A lysine stands in the loop near the C-terminal end of the bacterial large ribosomal subunit protein uL22, offering a long hydrocarbon stem and a charged tip. The starting nanobody lies against this tail and a nearby helical patch.

Target sequence: MLSVARARFLRITPRKLRVVADLVRGRTVAQAIVILDHTPKHGSAVLKKILKSAQTSAQIKDPAAKPEELRIATLTVDGGPVLKRWMPRAHGRATPIIKRTAHAVVELEKESAPEPKARIAK

Starting nanobody, numbered sequentially rather than by an antibody scheme: QVQLVESGGGLVQAGGSLRLSCAASRSNFVLYDMGWYRQAPGKQRELVADIRHSGRTDYADSVKGRFTIARDNAKNTAYLQMNSLKPEDTAVYYCNADPLARGKDELWGQGTQVTVSS

Modelled complex:
């Protein structure tokens, strides 16, 4: 592992974040950024920020590392604590609002060589 | 759904040139690694050339120096320039699009015939 980025208390549900995480898990950072840039979901911006943080940490350890050489080895999304909010109502009453949060972990490793395209296809 | 449409095949004499085109109908073309495969009668479909979303290219040994793959992301099109054609290059050429995102299926064109006469 070259670097790890952890993001806690993300203001997005784990389900919504997993939708975009599933698209990029196992890809290089370069591939993932292209995918996320063309995925119009809130989770895409959230995940892109986390990936760029992990890339920066990797480049501190290996300044020559390029995004196309950094593979997403681990991308996990877990449930975080819920946040309670109150919606004001008439007559001094308030209605509780539950806001789910998520935690994410990204581990990057340096990819030795790109996987070649299959030489024989059906 | 994205569809791939090949064009540019045909009959050509040995030593001649052809340019194949593969147009994607209406997708974010930048999300695909593109490739050309060919299949001669009685043989397996084999990779000829590929071009990654990054622009990186790779070629089968049998075509290096003669074929050039390119992509134009603004036109959603991949190209295969085939120079110094040989009778051994005779095959049906298929365009392939391999998605970057997980959980999506690769796409194939219908194929275009290339015939190189001696």
């Amino acid at each position: 592992m070259l670097s790890v980025a952890r993001a806690r208390f993300l203001r997005i549900t784990p389900r919504k974040l997993r939708v975009v995480a599933d698209l990029v898990r196992g890809r290089t950072v370069a591939q993932a950024i292209v995918i996320l840039d063309h995925t119009p979901k809130h989770g895409s911006a959230v995940l892109k920020k986390i990936l760029k943080s992990a890339q920066t940490s990797a480049q501190i350890k290996d300044p020559a590392a390029k995004p196309e050489e950094l593979r997403i080895a681990t991308l996990t999304v877990d449930g975080g604590p819920v946040l309670k909010r109150w919606m004001p109502r008439a007559h001094g009453r308030a209605t509780p609002i539950i806001k789910r949060t998520a935690h994410a972990v990204v581990e990057l490793e340096k990819e030795s060589a790109p996987e070649p395209k299959a030489r024989i296809a059906k | 759904q994205v569809q791939l449409v090949e064009s540019g095949g045909g009959l050509v004499q040995a030593g001649g040139s052809l340019r194949l085109s593969c147009a994607a109908s209406r997708s974010n073309f930048v999300l695909y690694d593109m490739g050309w495969y060919r299949q001669a009668p009685g043989k397996q479909r084999e990779l000829v050339a590929d071009i990654r979303h990054s622009g990186r290219t790779d070629y089968a040994d049998s075509v290096k120096g003669r074929f050039t793959i390119a992509r134009d992301n603004a036109k959603n099109t991949a190209y295969l320039q085939m120079n110094s054609l040989k009778p051994e290059d005779t095959a049906v050429y298929y365009c392939n699009a391999d998605p970057l995102a997980r959980g999506k299926d690769e796409l194939w064109g219908q194929g275009t015939q290339v015939t190189v006469s001696s």

All structures and outcomes here come from computation, and none from an assay. Each variant is built from, and compared with, the best design so far, called the incumbent.

## Variant 1: two CDR2 positions

The binder's Asp50 rests against the target's Lys117, and its Arg52 hydrogen-bonds to the backbone of Glu115. What follows from D50W with R52N?

Predicted binding is about unchanged, and the starting design stays. Trp50 meets the target's Pro116, Asn52 has no steady partner, and some framework contacts with Ile120 and Ala121 vanish. The new ring may offset these losses.

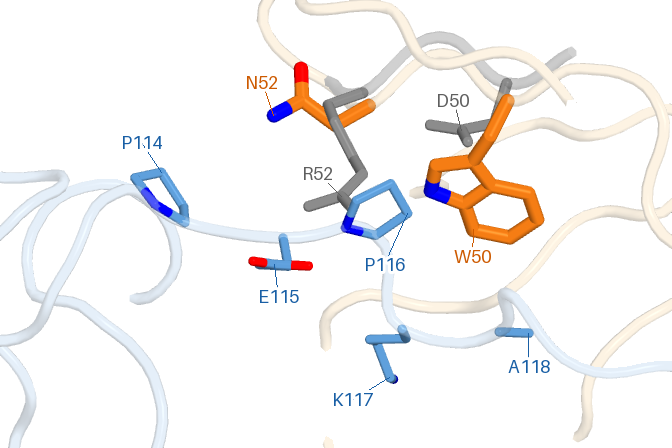
D50W and R52N near the target's Glu115, Pro116 and Lys117, with old side chains gray, new ones orange and target residues blue. The close-ups each come from a single predicted structure, whose polar contacts are dashed; some don't hold up in repeat predictions, and the text doesn't count them.

## Variant 2: position 52

What if R52M alone replaces the arginine that bonds to the target's Glu115?

This is a predicted loss, with no reliable placement of the binder. Methionine's side chain cannot donate that hydrogen bond, and presumably nothing compensates.

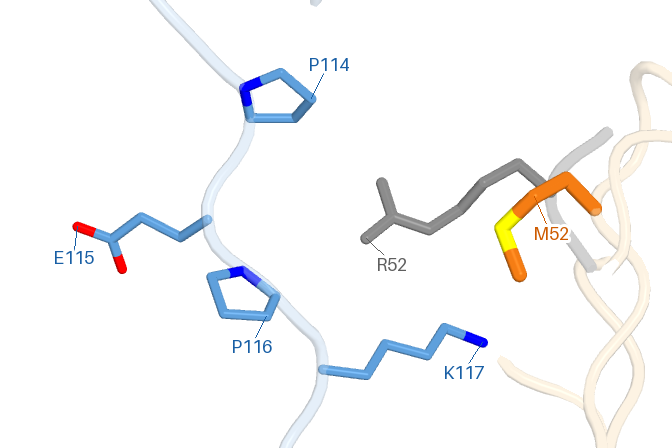
R52M beside the target's Glu115, Pro116 and Lys117.

## Variant 3: position 31

In CDR1, Leu31 lies against the target's helical Val34, Ile35 and His38. How does L31S fare?

The variant is less likely to bind, by the model, and its pose is uncertain. Serine is probably too small and polar to cover this largely hydrophobic patch.

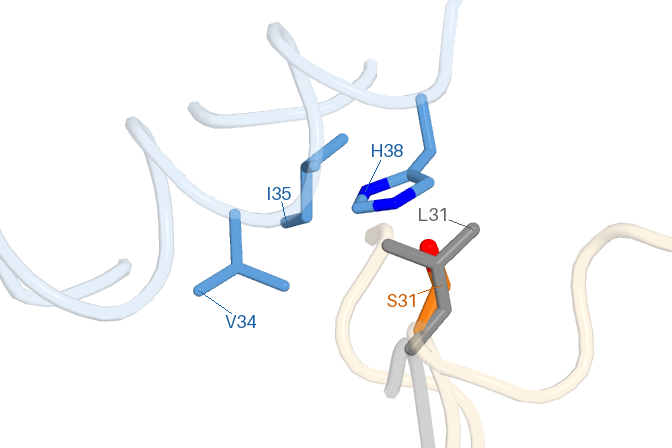
L31S with the target's Val34, Ile35 and His38.

## Variant 4: CDR2 and CDR3

The binder's Thr57 has no steady target contact, while its Ala101 nestles against the target's Leu23 and Ile35. What do T57A and A101R do together?

Predicted binding is weaker, and no dependable complex emerges. A long, charged arginine may fit poorly between hydrophobic residues, though T57A could contribute.

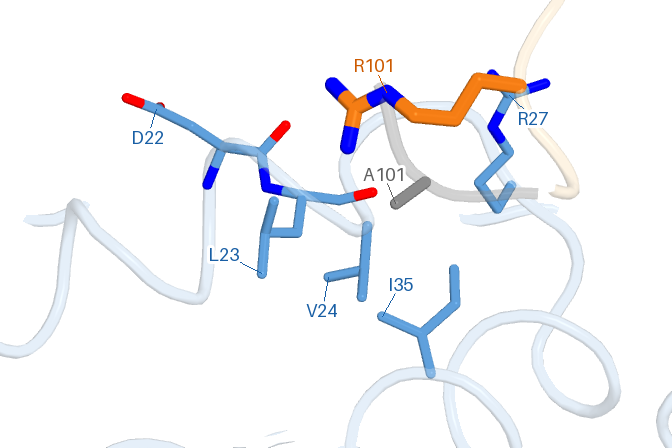
A101R, laid onto the earlier design's pose, near the target's Leu23, Arg27 and Ile35.

## Variant 5: two CDR1 positions

The binder's Leu31 covers the helical patch, and its Asp33 grazes the target's Lys117. How do L31Y and D33G compare?

The pair is predicted to bind more weakly, without a settled pose. Tyrosine may be too bulky, and glycine removes a negative charge near the lysine; this variant cannot separate the two.

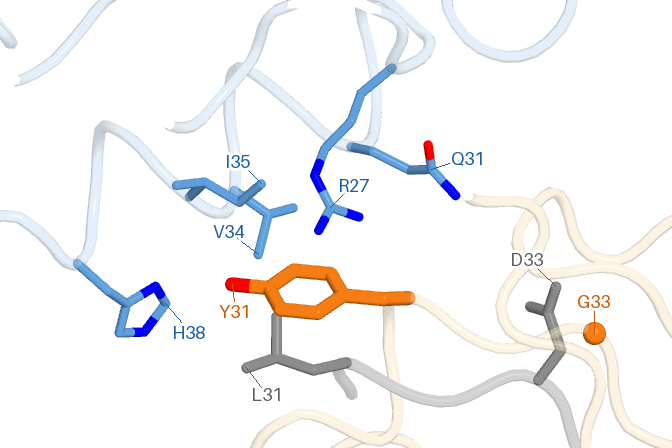
L31Y and D33G, with the target's Val34, Ile35 and His38.

## Variant 6: position 102

Arg102 in CDR3 touches the target's Leu23 and Arg25 and hydrogen-bonds to both backbones. What is the effect of R102L?

A predicted loss follows, and the binder's placement becomes doubtful. Leucine keeps the same backbone groups, so the missing feature is probably arginine's reach or polar tip.

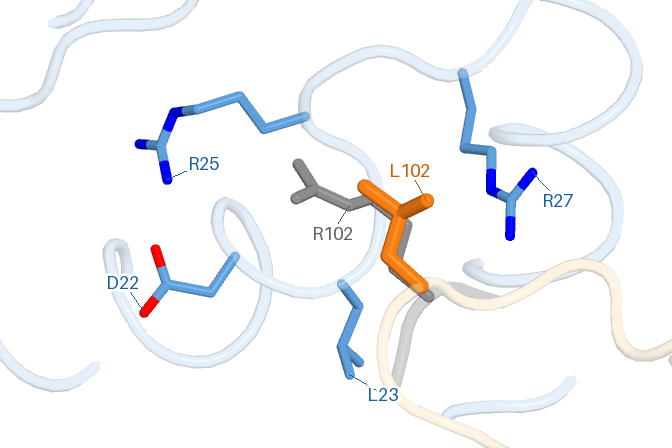
R102L near the target's Leu23, Arg25 and Arg27.

## Variant 7: position 99

The binder's Pro99 only brushes the target's Arg27. What does P99Q change?

By the model, binding is less likely, with no trustworthy pose. So faint a contact explains little, but proline's rigid ring may hold CDR3 in shape.

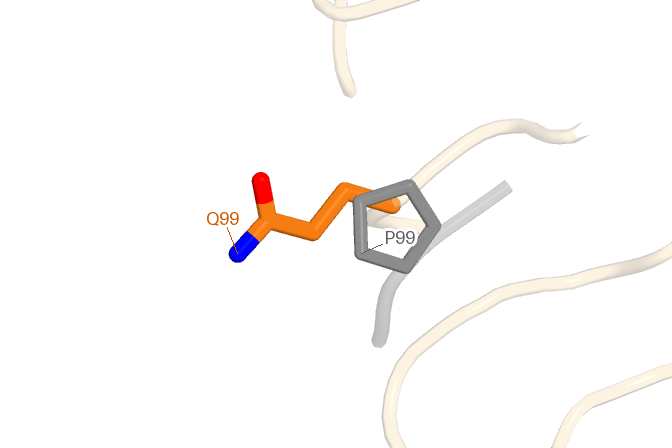
P99Q, with no target residue close enough to be drawn.

## Variant 8: two aspartates

The binder's Asp33 grazes the target's Lys117, and its Asp50 presses against it. How do D33S and D50M fare?

Predicted binding weakens, and the docking is unresolved. Removing two negative charges near a lysine is a plausible cause. Neither substitution is isolated, and Asp50 was replaced without net cost in variant 1.

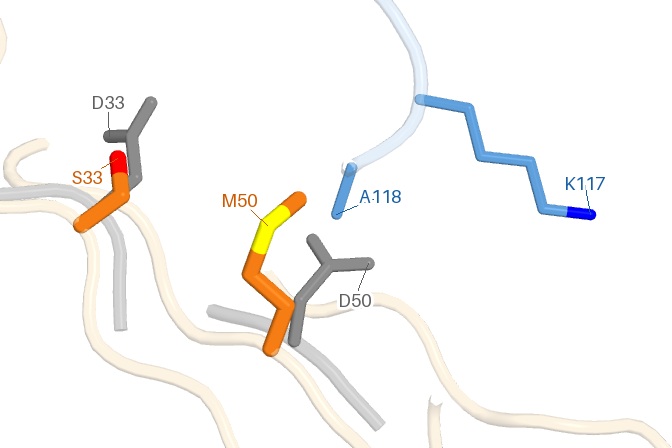
D33S and D50M near the target's Lys117 and Ala118.

## Variant 9: positions 28 and 53

The binder's Asn28 skims the target's His38, and its His53 leans on Gln31. What comes of N28I with H53Y?

The result is a large predicted gain, and this variant becomes the incumbent. Tyr53 lies against the target's Gln31 and Val34 and hydrogen-bonds to the Gln31 backbone, while Ile28 has no lasting contact. The larger ring's coverage of the helix is the likelier cause, though the substitutions arrive together.

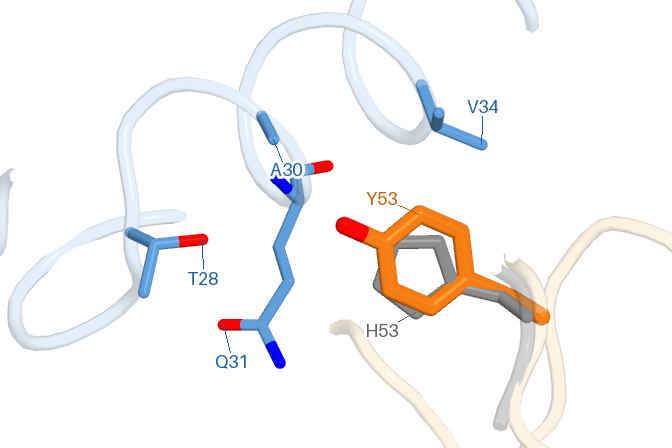
H53Y beside the target's Ala30, Gln31 and Val34.

## Variant 10: positions 28 and 56

The incumbent's Ile28 has no steady partner, and its Arg56 touches the target's Pro114. What happens with the reversion I28N plus R56M?

Predicted binding is stronger, so both substitutions carry forward. Asn28 skims the target's His38 again, and Met56 makes no steady contact, leaving the gain unexplained by contacts. Shedding positive charge near a basic tail might help. Ile28 is evidently dispensable.

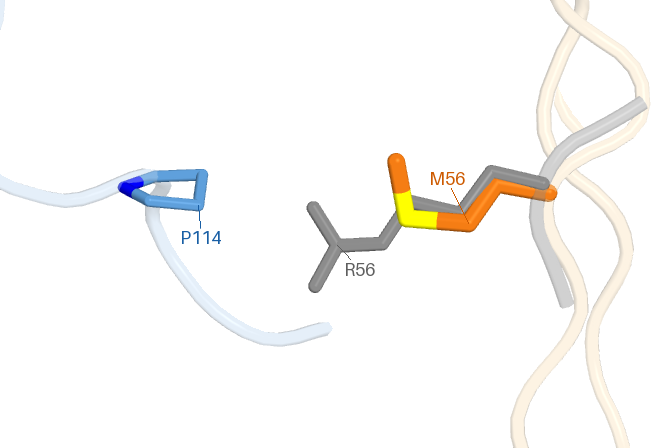
R56M near the target's Pro114.

## Variant 11: positions 31 and 52

The incumbent's Leu31 touches the target's Val34 and His38, and its Arg52 still bonds to Glu115. How do L31T and R52Y perform?

The variant is far less likely to bind, by the model, and lacks a credible pose. Threonine probably covers less of the helix, while tyrosine may miss the backbone bond. Either could be responsible.

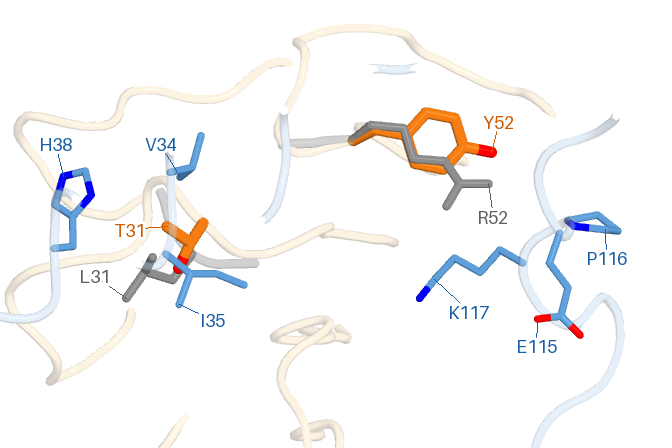
L31T and R52Y, laid onto the earlier design's pose, with the target's Val34, His38, Glu115 and Lys117.

## Variant 12: position 52 again

What does R52Y do alone to the binder's link with the target's Glu115?

Predicted binding is much weaker. Tyr52 merely grazes the target's Glu115, Pro116 and Lys117. The framework's Tyr37 also loses Lys117 and its bond to Ala118, and Arg45 stops packing against Ala121. The rigid ring apparently cannot reproduce arginine's bond and unsettles the tail.

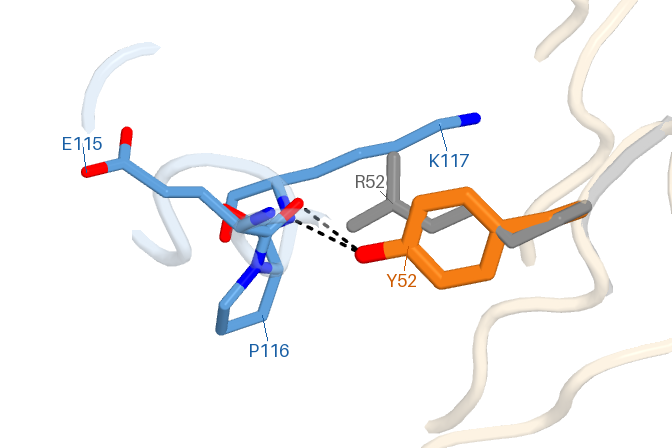
R52Y beside the target's Glu115, Pro116 and Lys117.

## Variant 13: positions 28 and 101

The binder's Asn28 is just within reach of the target's His38, and its Ala101 sits against Leu23 and Ile35. What about N28W with A101L?

The pair brings a large predicted loss. Trp28 finds no steady partner, and Leu101 keeps only Ile35. In CDR3, Leu100 also loses the target's Val34, and Arg102 loses its packing and backbone bond with Leu23. Extra bulk at 101 may push the loop away, although N28W could share the blame.

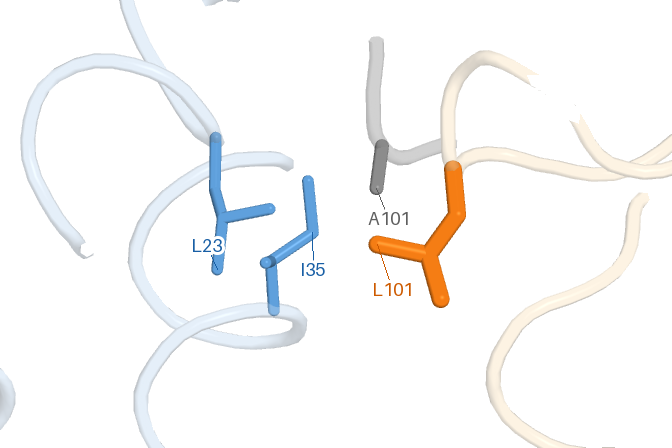
A101L with the target's Leu23 and Ile35.

## Variant 14: position 31 again

How does L31Y alone affect the binder, given leucine's contacts with the target's Val34 and His38?

It is predicted to bind far more weakly, with no clear docking arrangement. Since serine also loses here, the spot seems to need both leucine's size and its nonpolar character.

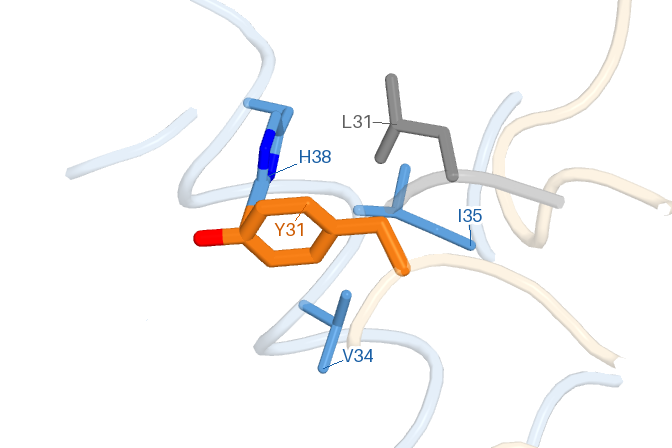
L31Y with the target's Val34, Ile35 and His38.

## Variant 15: position 35

The binder's Gly35 scarcely reaches the target's Lys117. What does G35V do?

The variant is predicted to bind more tightly and becomes the incumbent. Val35 packs against the lysine, and the binder's Asp33 now touches it and forms a salt bridge. Lys117 leaves the binder's Tyr37 and Asn96 and approaches the like-charged Arg52. Valine probably fills a gap beside the lysine's stem, with the new packing and ion pair outweighing those costs.

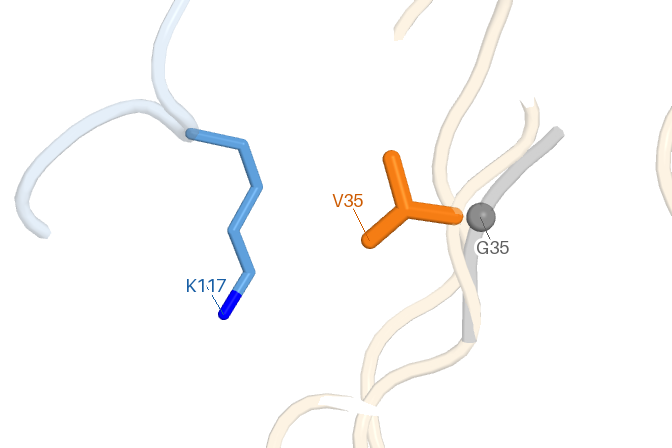
G35V beside the target's Lys117.

## Variant 16: position 53

The incumbent's Tyr53 rests on the target's Gln31 and Val34. What happens when Y53F removes its hydroxyl?

Predicted binding is weaker. Phe53 keeps both contacts and adds the target's Ala30, so lost packing is no explanation. The hydroxyl may offer a useful polar interaction, but its bond from variant 9 is not seen in the incumbent.

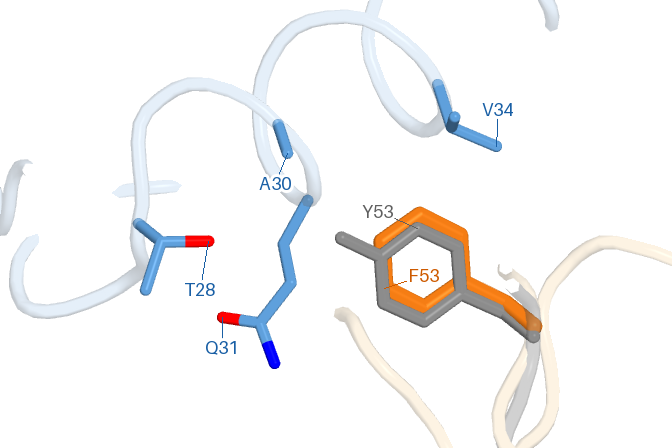
Y53F with the target's Ala30, Gln31 and Val34.

## The resulting design

The overall best is variant 15, carrying G35V, H53Y and R56M. Its modelled interface is confident, and its predicted binding is far stronger than the starting nanobody's.

Final sequence: QVQLVESGGGLVQAGGSLRLSCAASRSNFVLYDMVWYRQAPGKQRELVADIRYSGMTDYADSVKGRFTIARDNAKNTAYLQMNSLKPEDTAVYYCNADPLARGKDELWGQGTQVTVSS

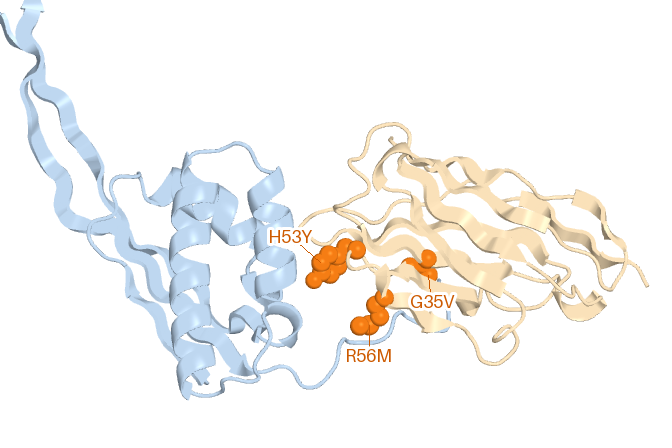
The final complex, with the target pale blue, the binder pale orange and the side chains that differ from the start as orange spheres.

## What this target wants

Around the target's Lys117, the predictions favor a compact hydrophobic side chain, the binder's Val35, with Asp33 and Asp98 supplying salt bridges. Arg52, which reaches the target's Glu115 backbone, is preferred to methionine or tyrosine; asparagine breaks even only in the company of Trp50. The framework's Tyr37, Gln44, Arg45, Leu47 and Trp108 hold the rest of the tail, though no variant replaces them.

On the target's helix, the predictions favor leucine at binder position 31 and tyrosine over phenylalanine at 53. In CDR3 they favor Pro99 and Arg102, and probably a small residue at 101, beside the untested Leu100. The case for Met56 is less certain, since it arrives with another substitution and has no steady contact.

The changes to avoid, by the model, are small polar or bulky aromatic residues at 31, probably large ones at 101, and removing Asp33 and Asp50 together.